# Designing a nanobody against a Tox-SHH domain-containing protein

The target is a Tox-SHH domain-containing protein from Candidatus Nucleicultrix amoebiphila.

Target sequence: MGEYRHTGGHHVHAKKAFEGHINYDPKKGFSISNEYMKSLGIDHLKVTSTQRRLFGELAKSGKPNTLKEHTRIAVESLVSGGEGKLTYNQARNIVSKSLKSLKAANVKTPTTIPWNS

Starting nanobody, numbered sequentially along the chain: QVQLVESGGGLVQPGGSLRLSCAASRSISDVDYVGWYRQAPGKERESVASHTLFGTINYADSVKGRFTISRDNAKNTVYLQMNSLKPEDTAVYYCTTFSIDEEPRSWGQGTQVTVSS

Predicted starting complex, target first:
Amino acid sequence: MGEYRHTGGHHVHAKKAFEGHINYDPKKGFSISNEYMKSLGIDHLKVTSTQRRLFGELAKSGKPNTLKEHTRIAVESLVSGGEGKLTYNQARNIVSKSLKSLKAANVKTPTTIPWNS
Amino acid sequence: QVQLVESGGGLVQPGGSLRLSCAASRSISDVDYVGWYRQAPGKERESVASHTLFGTINYADSVKGRFTISRDNAKNTVYLQMNSLKPEDTAVYYCTTFSIDEEPRSWGQGTQVTVSS
């Protein structure tokens, strides 16, 4: 796990959420390698599919588009999309590292809801 | 801060059932996670059952099919129905909640479950 430029794979916080943010660099986005997901028995496509569904729900909910809501979605996408291969606490620990990376880069607010047009 | 009080523990014979309750001091309808952990003497605290805000439920493999987590948001109460109890289920059971924007997580005081002939 680490910066996308070293790991490839899955951006823990969806990179499309930060398109146009002056401080966001997707190559530095905290990510899980395809190798790591495969070692856990996690299908990357199911994780991404869960993310898309949850962002669709956020868009319909009327809730504000905040980093808090994106962090909730990141945790749930690993828990549900990972089909129980990660416990809630394990998923939360991974997402906490991603959140810390975003805050350290002064990326505190998403610019869009991903997959919402 | 949420205060949690567990109840419903006790001494039961193998094959018996218990229902644990966890009363919360305020609304739990919007917390990100509710769960049950247990700790046997000389062992680390382990996750038993969890329920996320998005409705995902997970169980430890050792309790699948025997234990059921549920919650009643109107009563601010989380339940753990424990059926087909085994001696290895003997532990102190803790209720816990977590919200993404809260540190630290909330824990109850625990309730003892003892399964012995």
């Amino acid at each position: 796990m680490g910066e996308y430029r070293h790991t490839g794979g899955h951006h823990v916080h969806a990179k499309k959420a930060f398109e146009g943010h002056i401080n966001y660099d997707p190559k530095k986005g905290f990510s899980i390698s395809n190798e790591y997901m495969k070692s856990l028995g996690i299908d990357h496509l199911k994780v991404t599919s869960t993310q898309r569904r949850l962002f669709g729900e956020l868009a319909k909910s009327g809730k504000p588009n905040t980093l808090k809501e994106h962090t909730r979605i990141a945790v749930e996408s690993l828990v549900s999309g990972g089909e129980g291969k990660l416990t809630y606490n394990q998923a939360r620990n991974i997402v906490s590292k991603s959140l810390k990376s975003l805050k350290a880069a002064n990326v505190k607010t998403p610019t869009t809801i991903p997959w919402n047009s | 801060q949420v205060q949690l009080v567990e109840s419903g523990g006790g001494l039961v014979q193998p094959g018996g059932s218990l229902r644990l309750s966890c009363a919360a001091s305020r609304s739990i309808s919007d917390v990100d996670y509710v769960g049950w952990y247990r700790q046997a003497p000389g062992k680390e605290r382990e996750s038993v059952a969890s329920h996320t805000l998005f409705g995902t439920i997970n169980y430890a493999d050792s309790v699948k099919g025997r234990f059921t987590i549920s919650r009643d948001n109107a009563k601010n109460t989380v339940y753990l129905q424990m059926n087909s109890l085994k001696p290895e289920d003997t532990a102190v059971y803790y209720c816990t909640t977590f919200s993404i924007d809260e540190e630290p997580r909330s824990w109850g005081q625990g309730t003892q479950v003892t399964v012995s002939s």

Every structure and binding outcome described here is a computational prediction, not a measurement.

## Step 1

What happens when the starting binder, the first reference, takes p.Leu53Phe, p.Phe54His, p.Ile100Val and p.Asp101Glu?

These swaps are expected to hurt and are dropped. In the reference, binder Phe54 in CDR2 rests against target Leu54, Arg72 and Glu76, while Ile100 and Asp101 in CDR3 meet target Thr71 and Lys68, respectively. The variant cannot be placed reliably, so no single swap can be blamed.

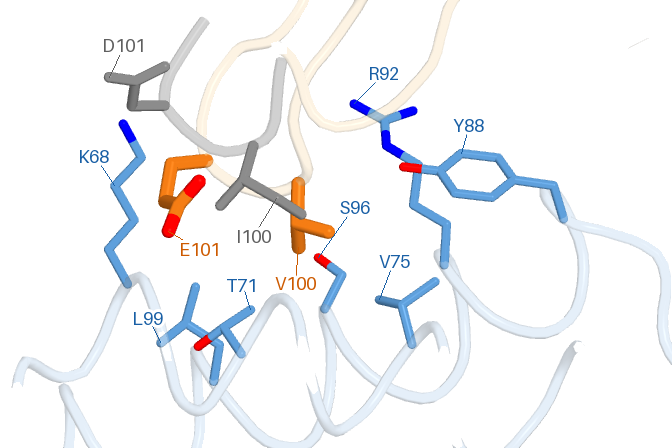
The swaps p.Ile100Val and p.Asp101Glu, with old side chains gray, new ones orange and target residues, including Lys68 and Thr71, blue. Only one of the repeated predictions is pictured each time, with dashes for its possible hydrogen bonds; the text goes by what most predictions agree on, which may be fewer bonds.

## Step 2

How does the binder fare with p.Phe98Ile and p.Ile100Val?

The pair is expected to make little difference, so the reference stays. Binder Ile98 keeps the phenylalanine's contacts with target Tyr88 and Arg92, and Val100 touches target Arg72 and Val75 as well as Thr71. Smaller hydrophobic side chains seem tolerated here, though the added contacts bring no clear gain.

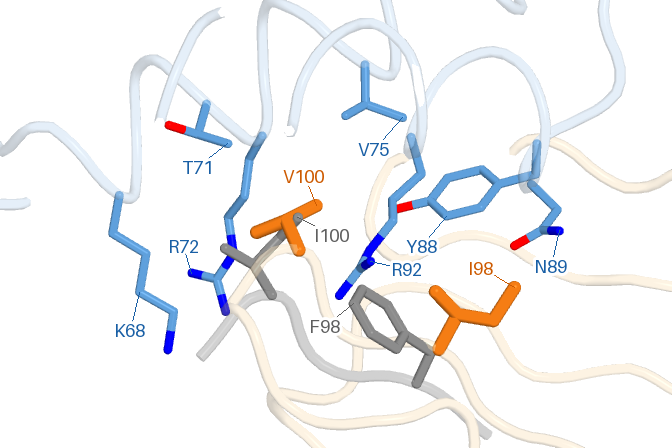
The swaps p.Phe98Ile and p.Ile100Val with target Thr71, Val75, Tyr88 and Arg92.

## Step 3

What does p.Phe54Trp do on its own?

It is expected to hurt badly and is discarded. Binder Phe54 lies against target Leu54, Arg72 and Glu76, whereas tryptophan leaves no dependable binding arrangement. Its larger ring system may not fit this spot.

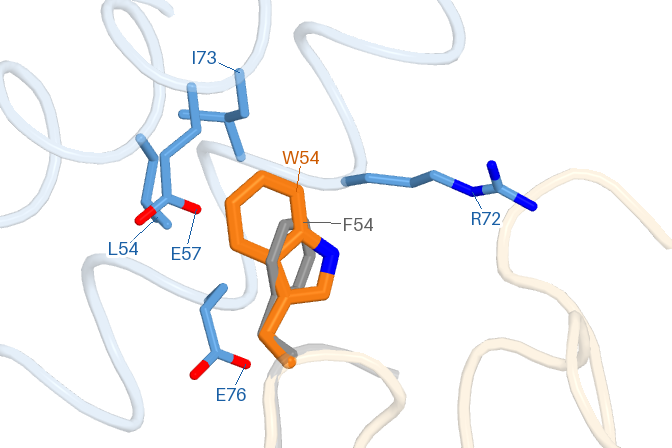
The swap p.Phe54Trp with target Leu54, Arg72, Ile73 and Glu76.

## Step 4

What follows from p.Tyr33Ser with p.Phe98Val?

No real change is expected, and the reference stands. Binder position 33 in CDR1 still touches target Tyr88, and position 98 still meets target Tyr88 and Arg92. Neither of these binder rings appears essential.

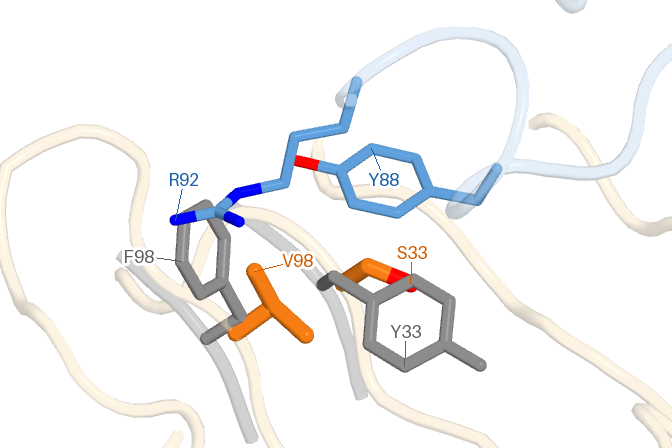
The swaps p.Tyr33Ser and p.Phe98Val with target Tyr88 and Arg92.

## Step 5

How do p.Asp32Ser, p.Thr52Ile, p.Leu53Asp and p.Phe98Arg affect the design?

Together they are expected to hurt severely, and none is kept. No trustworthy complex emerges. The swaps remove binder Asp32's salt bridge to target Arg72 and the hydroxyl of binder Thr52, which hydrogen-bonds to target Glu76. They also put a positive charge where binder Phe98 meets target Arg92. Any of these could contribute.

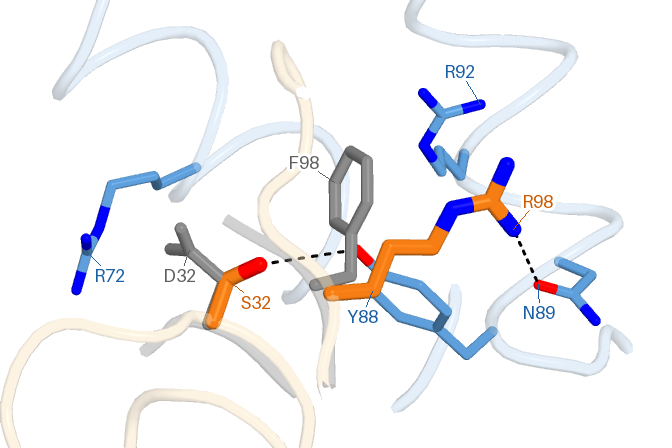
The swaps p.Asp32Ser and p.Phe98Arg with target Arg72, Tyr88 and Arg92.

## Step 6

What is the effect of p.Tyr33Val and p.Phe98Glu?

This pair is expected to hurt greatly, leaving the reference unchanged. Both original binder rings lean on target Tyr88, and the variant has no reliable placement. Since step 4 tolerates small residues at both positions, the cost of partly burying glutamate's charge is a plausible cause, though it is not isolated.

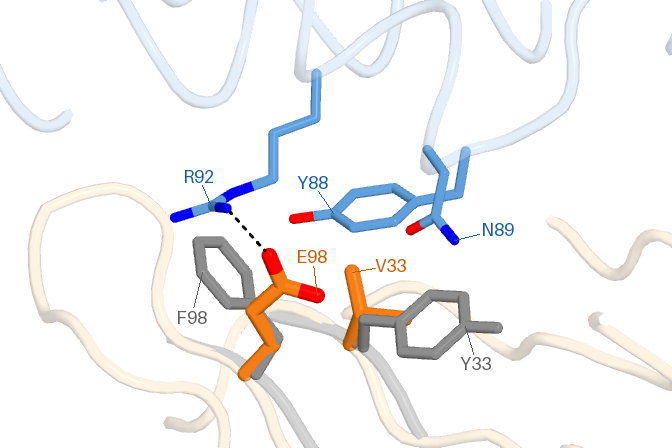
The swaps p.Tyr33Val and p.Phe98Glu with target Tyr88, Asn89 and Arg92.

## Step 7

What does p.Phe98Ala do on its own?

The swap is expected to help, and it enters the reference. Binder Ala98 only grazes target Tyr88 and Arg92, where the ring sat snugly. Elsewhere, binder Glu102 gains a backbone hydrogen bond with target Arg92, and binder Thr52 loses contact with target Tyr88. Removing bulk may let CDR3 settle differently.

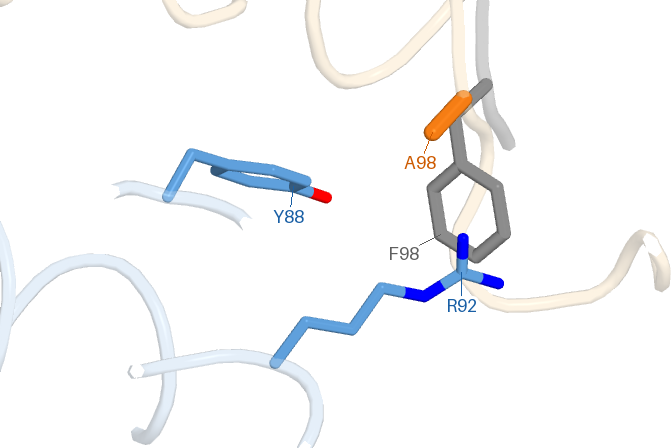
The swap p.Phe98Ala with target Tyr88 and Arg92.

## Step 8

How does the binder respond to p.Asn58Tyr and p.Ile100Leu?

They are expected to hurt considerably and are set aside. Binder position 58 stays at the fringe, near target Gly84. Binder Leu100 adds target Val75 and Arg92 to isoleucine's contacts with Thr71 and Arg72, but binder Asp32 stops resting against target Arg72. That loss may matter, though the contacts do not clearly explain so large a decline.

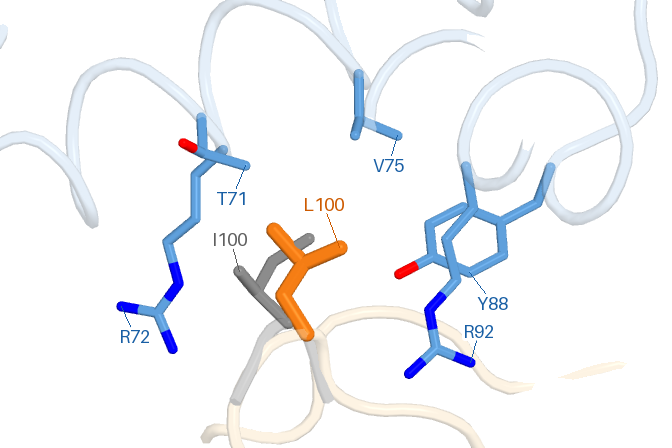
The swap p.Ile100Leu with target Thr71, Arg72, Val75 and Arg92.

## Step 9

What comes of combining p.Ile100Trp and p.Asp101Val?

The combination is expected to help and becomes the reference. Binder Trp100 lies against target Lys68 and Thr71, where isoleucine touched Thr71 and Arg72. Binder Val101 gives up the salt bridge to target Lys68 and meets target Thr71, Arg92 and Ser96. Both new residues make backbone hydrogen bonds with target Arg92, replacing those from binder Ser99 and Glu102. Broader nonpolar contact may outweigh the lost charge pair.

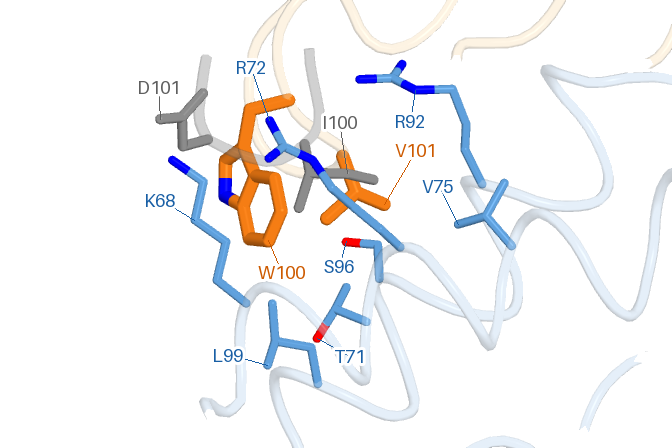
The swaps p.Ile100Trp and p.Asp101Val with target Lys68, Thr71, Arg92 and Ser96.

## Step 10

What happens with p.Asp32Ser alone?

Serine is expected to hurt sharply, so aspartate stays. Binder Asp32 nestles against target Arg72 and forms a salt bridge, whereas Ser32 offers only a hydrogen bond. A neutral hydroxyl seems a poor substitute for the negative charge, even though binder Arg105 no longer sits close to the similarly charged target Arg92.

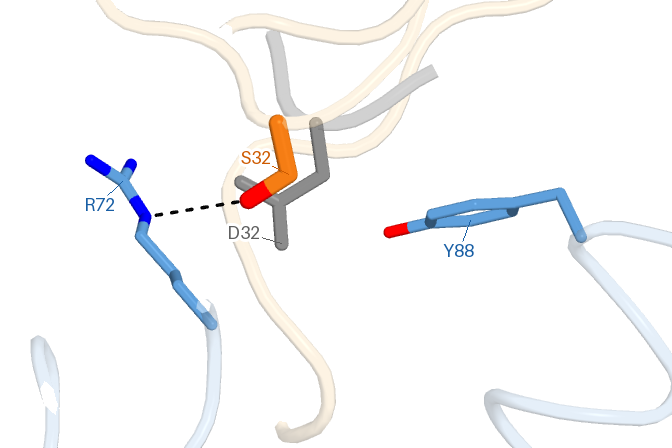
The swap p.Asp32Ser with target Arg72 and Tyr88.

## Step 11

Where do p.Thr56Ala and p.Glu102Trp leave the design?

Far behind the reference: they are expected to hurt, and neither is retained. Binder Ala56 loses threonine's hydrogen bond to target Glu76 and only brushes target Ser80. Binder Trp102 spreads over target Ser96, Leu99, Lys100 and Lys103 and hydrogen-bonds to Ser96, but forfeits glutamate's salt bridge to Lys103. The extra surface apparently fails to repay the lost polar interactions.

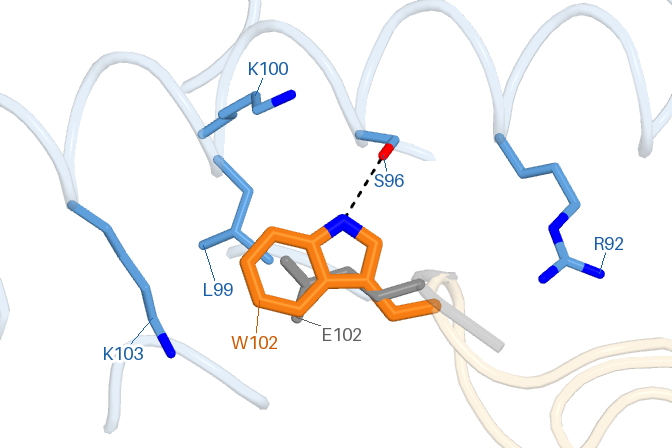
The swap p.Glu102Trp with target Ser96, Leu99, Lys100 and Lys103.

## Step 12

What is the effect of p.Glu102Gln and p.Arg105Tyr?

These swaps are expected to help, and both join the reference. Binder Gln102 still touches target Leu99 but loses the salt bridge to target Lys103. Binder Tyr105 keeps arginine's contact and hydrogen bond with target Asn89 and now lies against target Tyr88 and Arg92. Removing a positive charge beside Arg92 probably eases repulsion, although neither swap is tested alone.

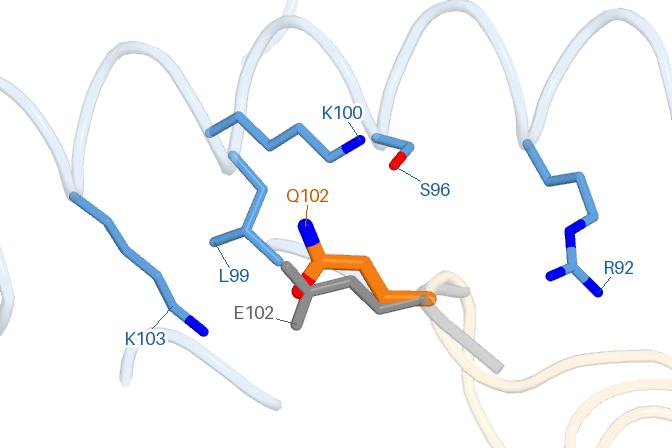
The swap p.Glu102Gln with target Ser96, Leu99 and Lys103.

## Step 13

How does the binder fare with p.Val101Asp and p.Tyr105Glu?

The pair is expected to hurt heavily and is not adopted. Binder Glu105 gains a salt bridge to target Arg92 and still hydrogen-bonds to target Asn89, but the ring's packing is gone. Binder Asp101 finds no lasting partner, unlike valine, and binder Asp32 and Leu53 no longer lean on target Arg72. These losses may outweigh the new charge pair.

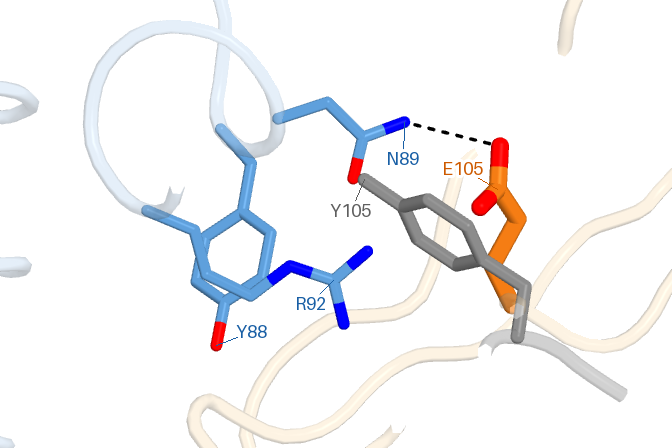
The swap p.Tyr105Glu with target Tyr88, Asn89 and Arg92.

## Step 14

What follows from p.Thr56Ile with p.Tyr105Glu?

The reference holds, as the swaps are expected to hurt a great deal. The variant yields no credible complex. Isoleucine lacks the hydroxyl of binder Thr56, which hydrogen-bonds to target Glu76. As in step 11, losing that bond is a suspect, but the binder also loses its Tyr105 ring.

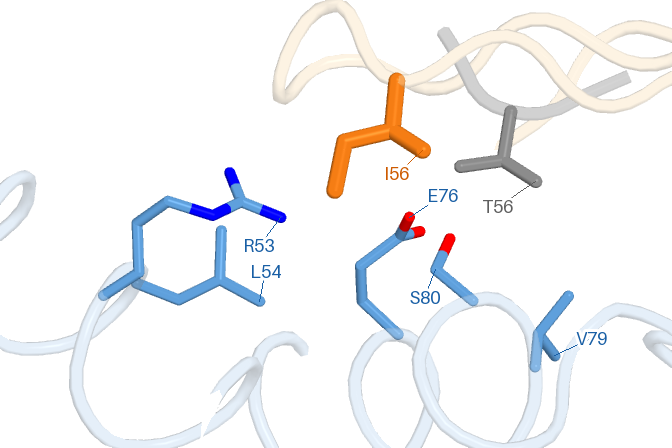
The swap p.Thr56Ile with target Glu76, Val79 and Ser80.

## Step 15

What do p.Trp100Met and p.Tyr105Glu do together?

They are expected to hurt markedly and are left behind. Binder Trp100 covers target Lys68, Thr71 and Leu99, whereas Met100 makes only a backbone hydrogen bond with target Arg92. Binder Glu105 retains just the hydrogen bond to target Asn89, with no salt bridge. Giving up both aromatic surfaces probably costs too much packing.

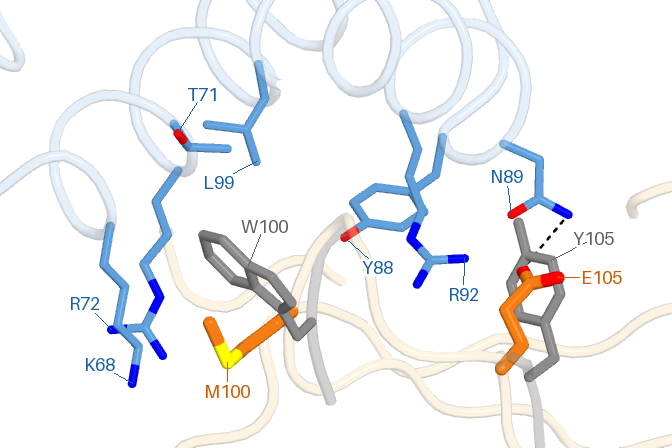
The swaps p.Trp100Met and p.Tyr105Glu with target Lys68, Thr71, Asn89 and Arg92.

## Step 16

How do p.Ala98Phe, p.Val101Asp, p.Pro104Glu and p.Tyr105Glu affect the design?

As a set they are expected to help, and all pass into the reference. Binder Phe98 regains close contact with target Tyr88 and Arg92. In place of the earlier packing, binder Asp101 forms salt bridges with target Lys68 and Arg72, and binder Glu105 forms one with target Arg92. Binder position 104 has no stable target contact before or after.

Only the swaps at 98 and 104 separate this variant from that of step 13. The restored ring may replace Tyr105's packing, or removing proline may let the loop bring its charges into place.

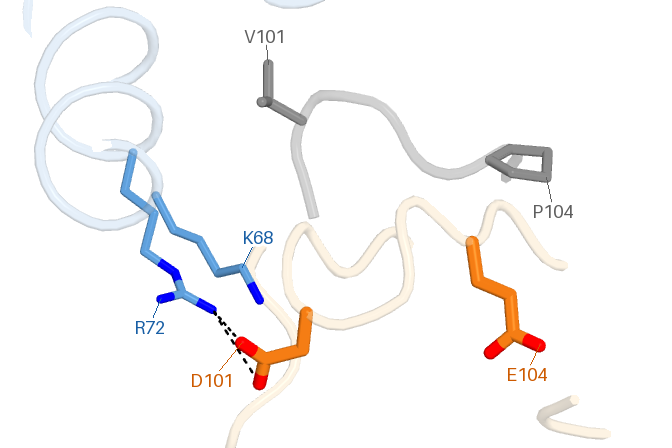
The swaps p.Val101Asp and p.Pro104Glu with target Lys68 and Arg72, the earlier binder overlaid on the variant's pose.

## Step 17

What comes of combining p.Thr56Ile and p.Trp100Pro?

This combination is expected to hurt severely and is rejected. The variant cannot be positioned with confidence. It removes binder Thr56, a hydrogen-bond partner of target Glu76, and the tryptophan that now covers target Thr71, Arg72, Val75 and Arg92. Proline may also distort CDR3, but the effects cannot be separated.

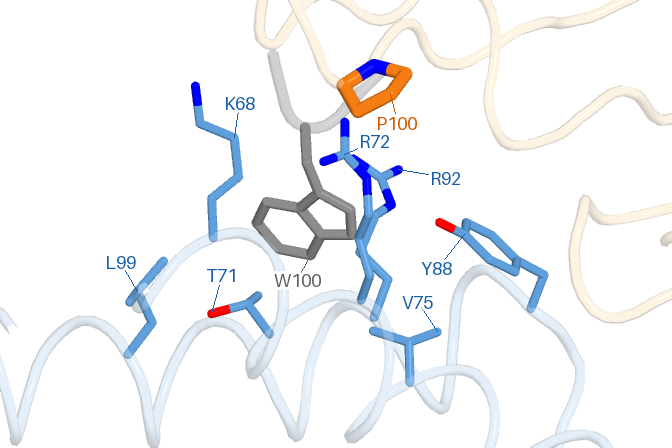
The swap p.Trp100Pro with target Thr71, Arg72, Val75 and Arg92, the variant overlaid on the earlier design's pose.

## What the predictions favor

The best design comes from step 16. It has a confidently modelled interface and is predicted to be far better than the start. Its net swaps are p.Ile100Trp, p.Glu102Gln, p.Pro104Glu and p.Arg105Glu.

Final sequence: QVQLVESGGGLVQPGGSLRLSCAASRSISDVDYVGWYRQAPGKERESVASHTLFGTINYADSVKGRFTISRDNAKNTVYLQMNSLKPEDTAVYYCTTFSWDQEEESWGQGTQVTVSS

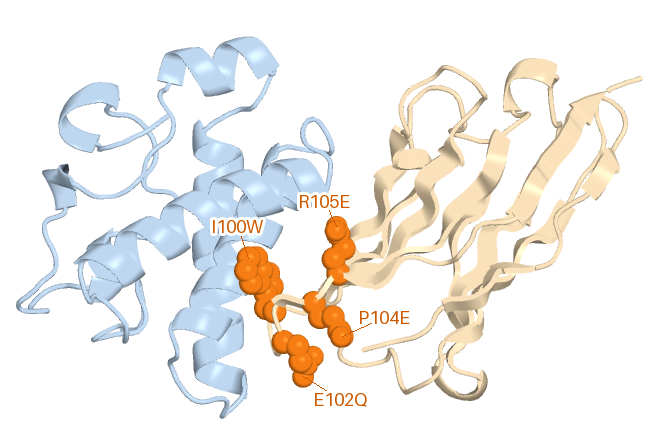
The whole final complex, with the target pale blue, the binder pale orange and side chains that differ from the start as orange spheres.

The predictions favor acidic binder residues facing the positive charges on the target's helices. Binder Asp32, paired with target Arg72, has the most direct support. Binder Asp101 pairs with target Lys68 and Arg72, binder Glu103 with target Lys103, and binder Glu105 with target Arg92. Context matters: the acids at 101 and 105 improve on valine and tyrosine only alongside Phe98 and Glu104.

Among these charges, the predictions favor binder Phe54 against target Leu54 and Ile73, a broad tryptophan at 100 over target Thr71 and Val75, and threonines at 52 and 56 hydrogen-bonding to target Glu76. Binder Tyr33 and Phe98 cover target Tyr88, though both positions can accept smaller uncharged residues.

The clearest things to avoid in the binder are tryptophan at 54 and loss of the charge at 32. Combined swaps also argue, less directly, against charged residues at 98, nonpolar replacements at 52 or 56, arginine at 105, and methionine or proline in place of Trp100.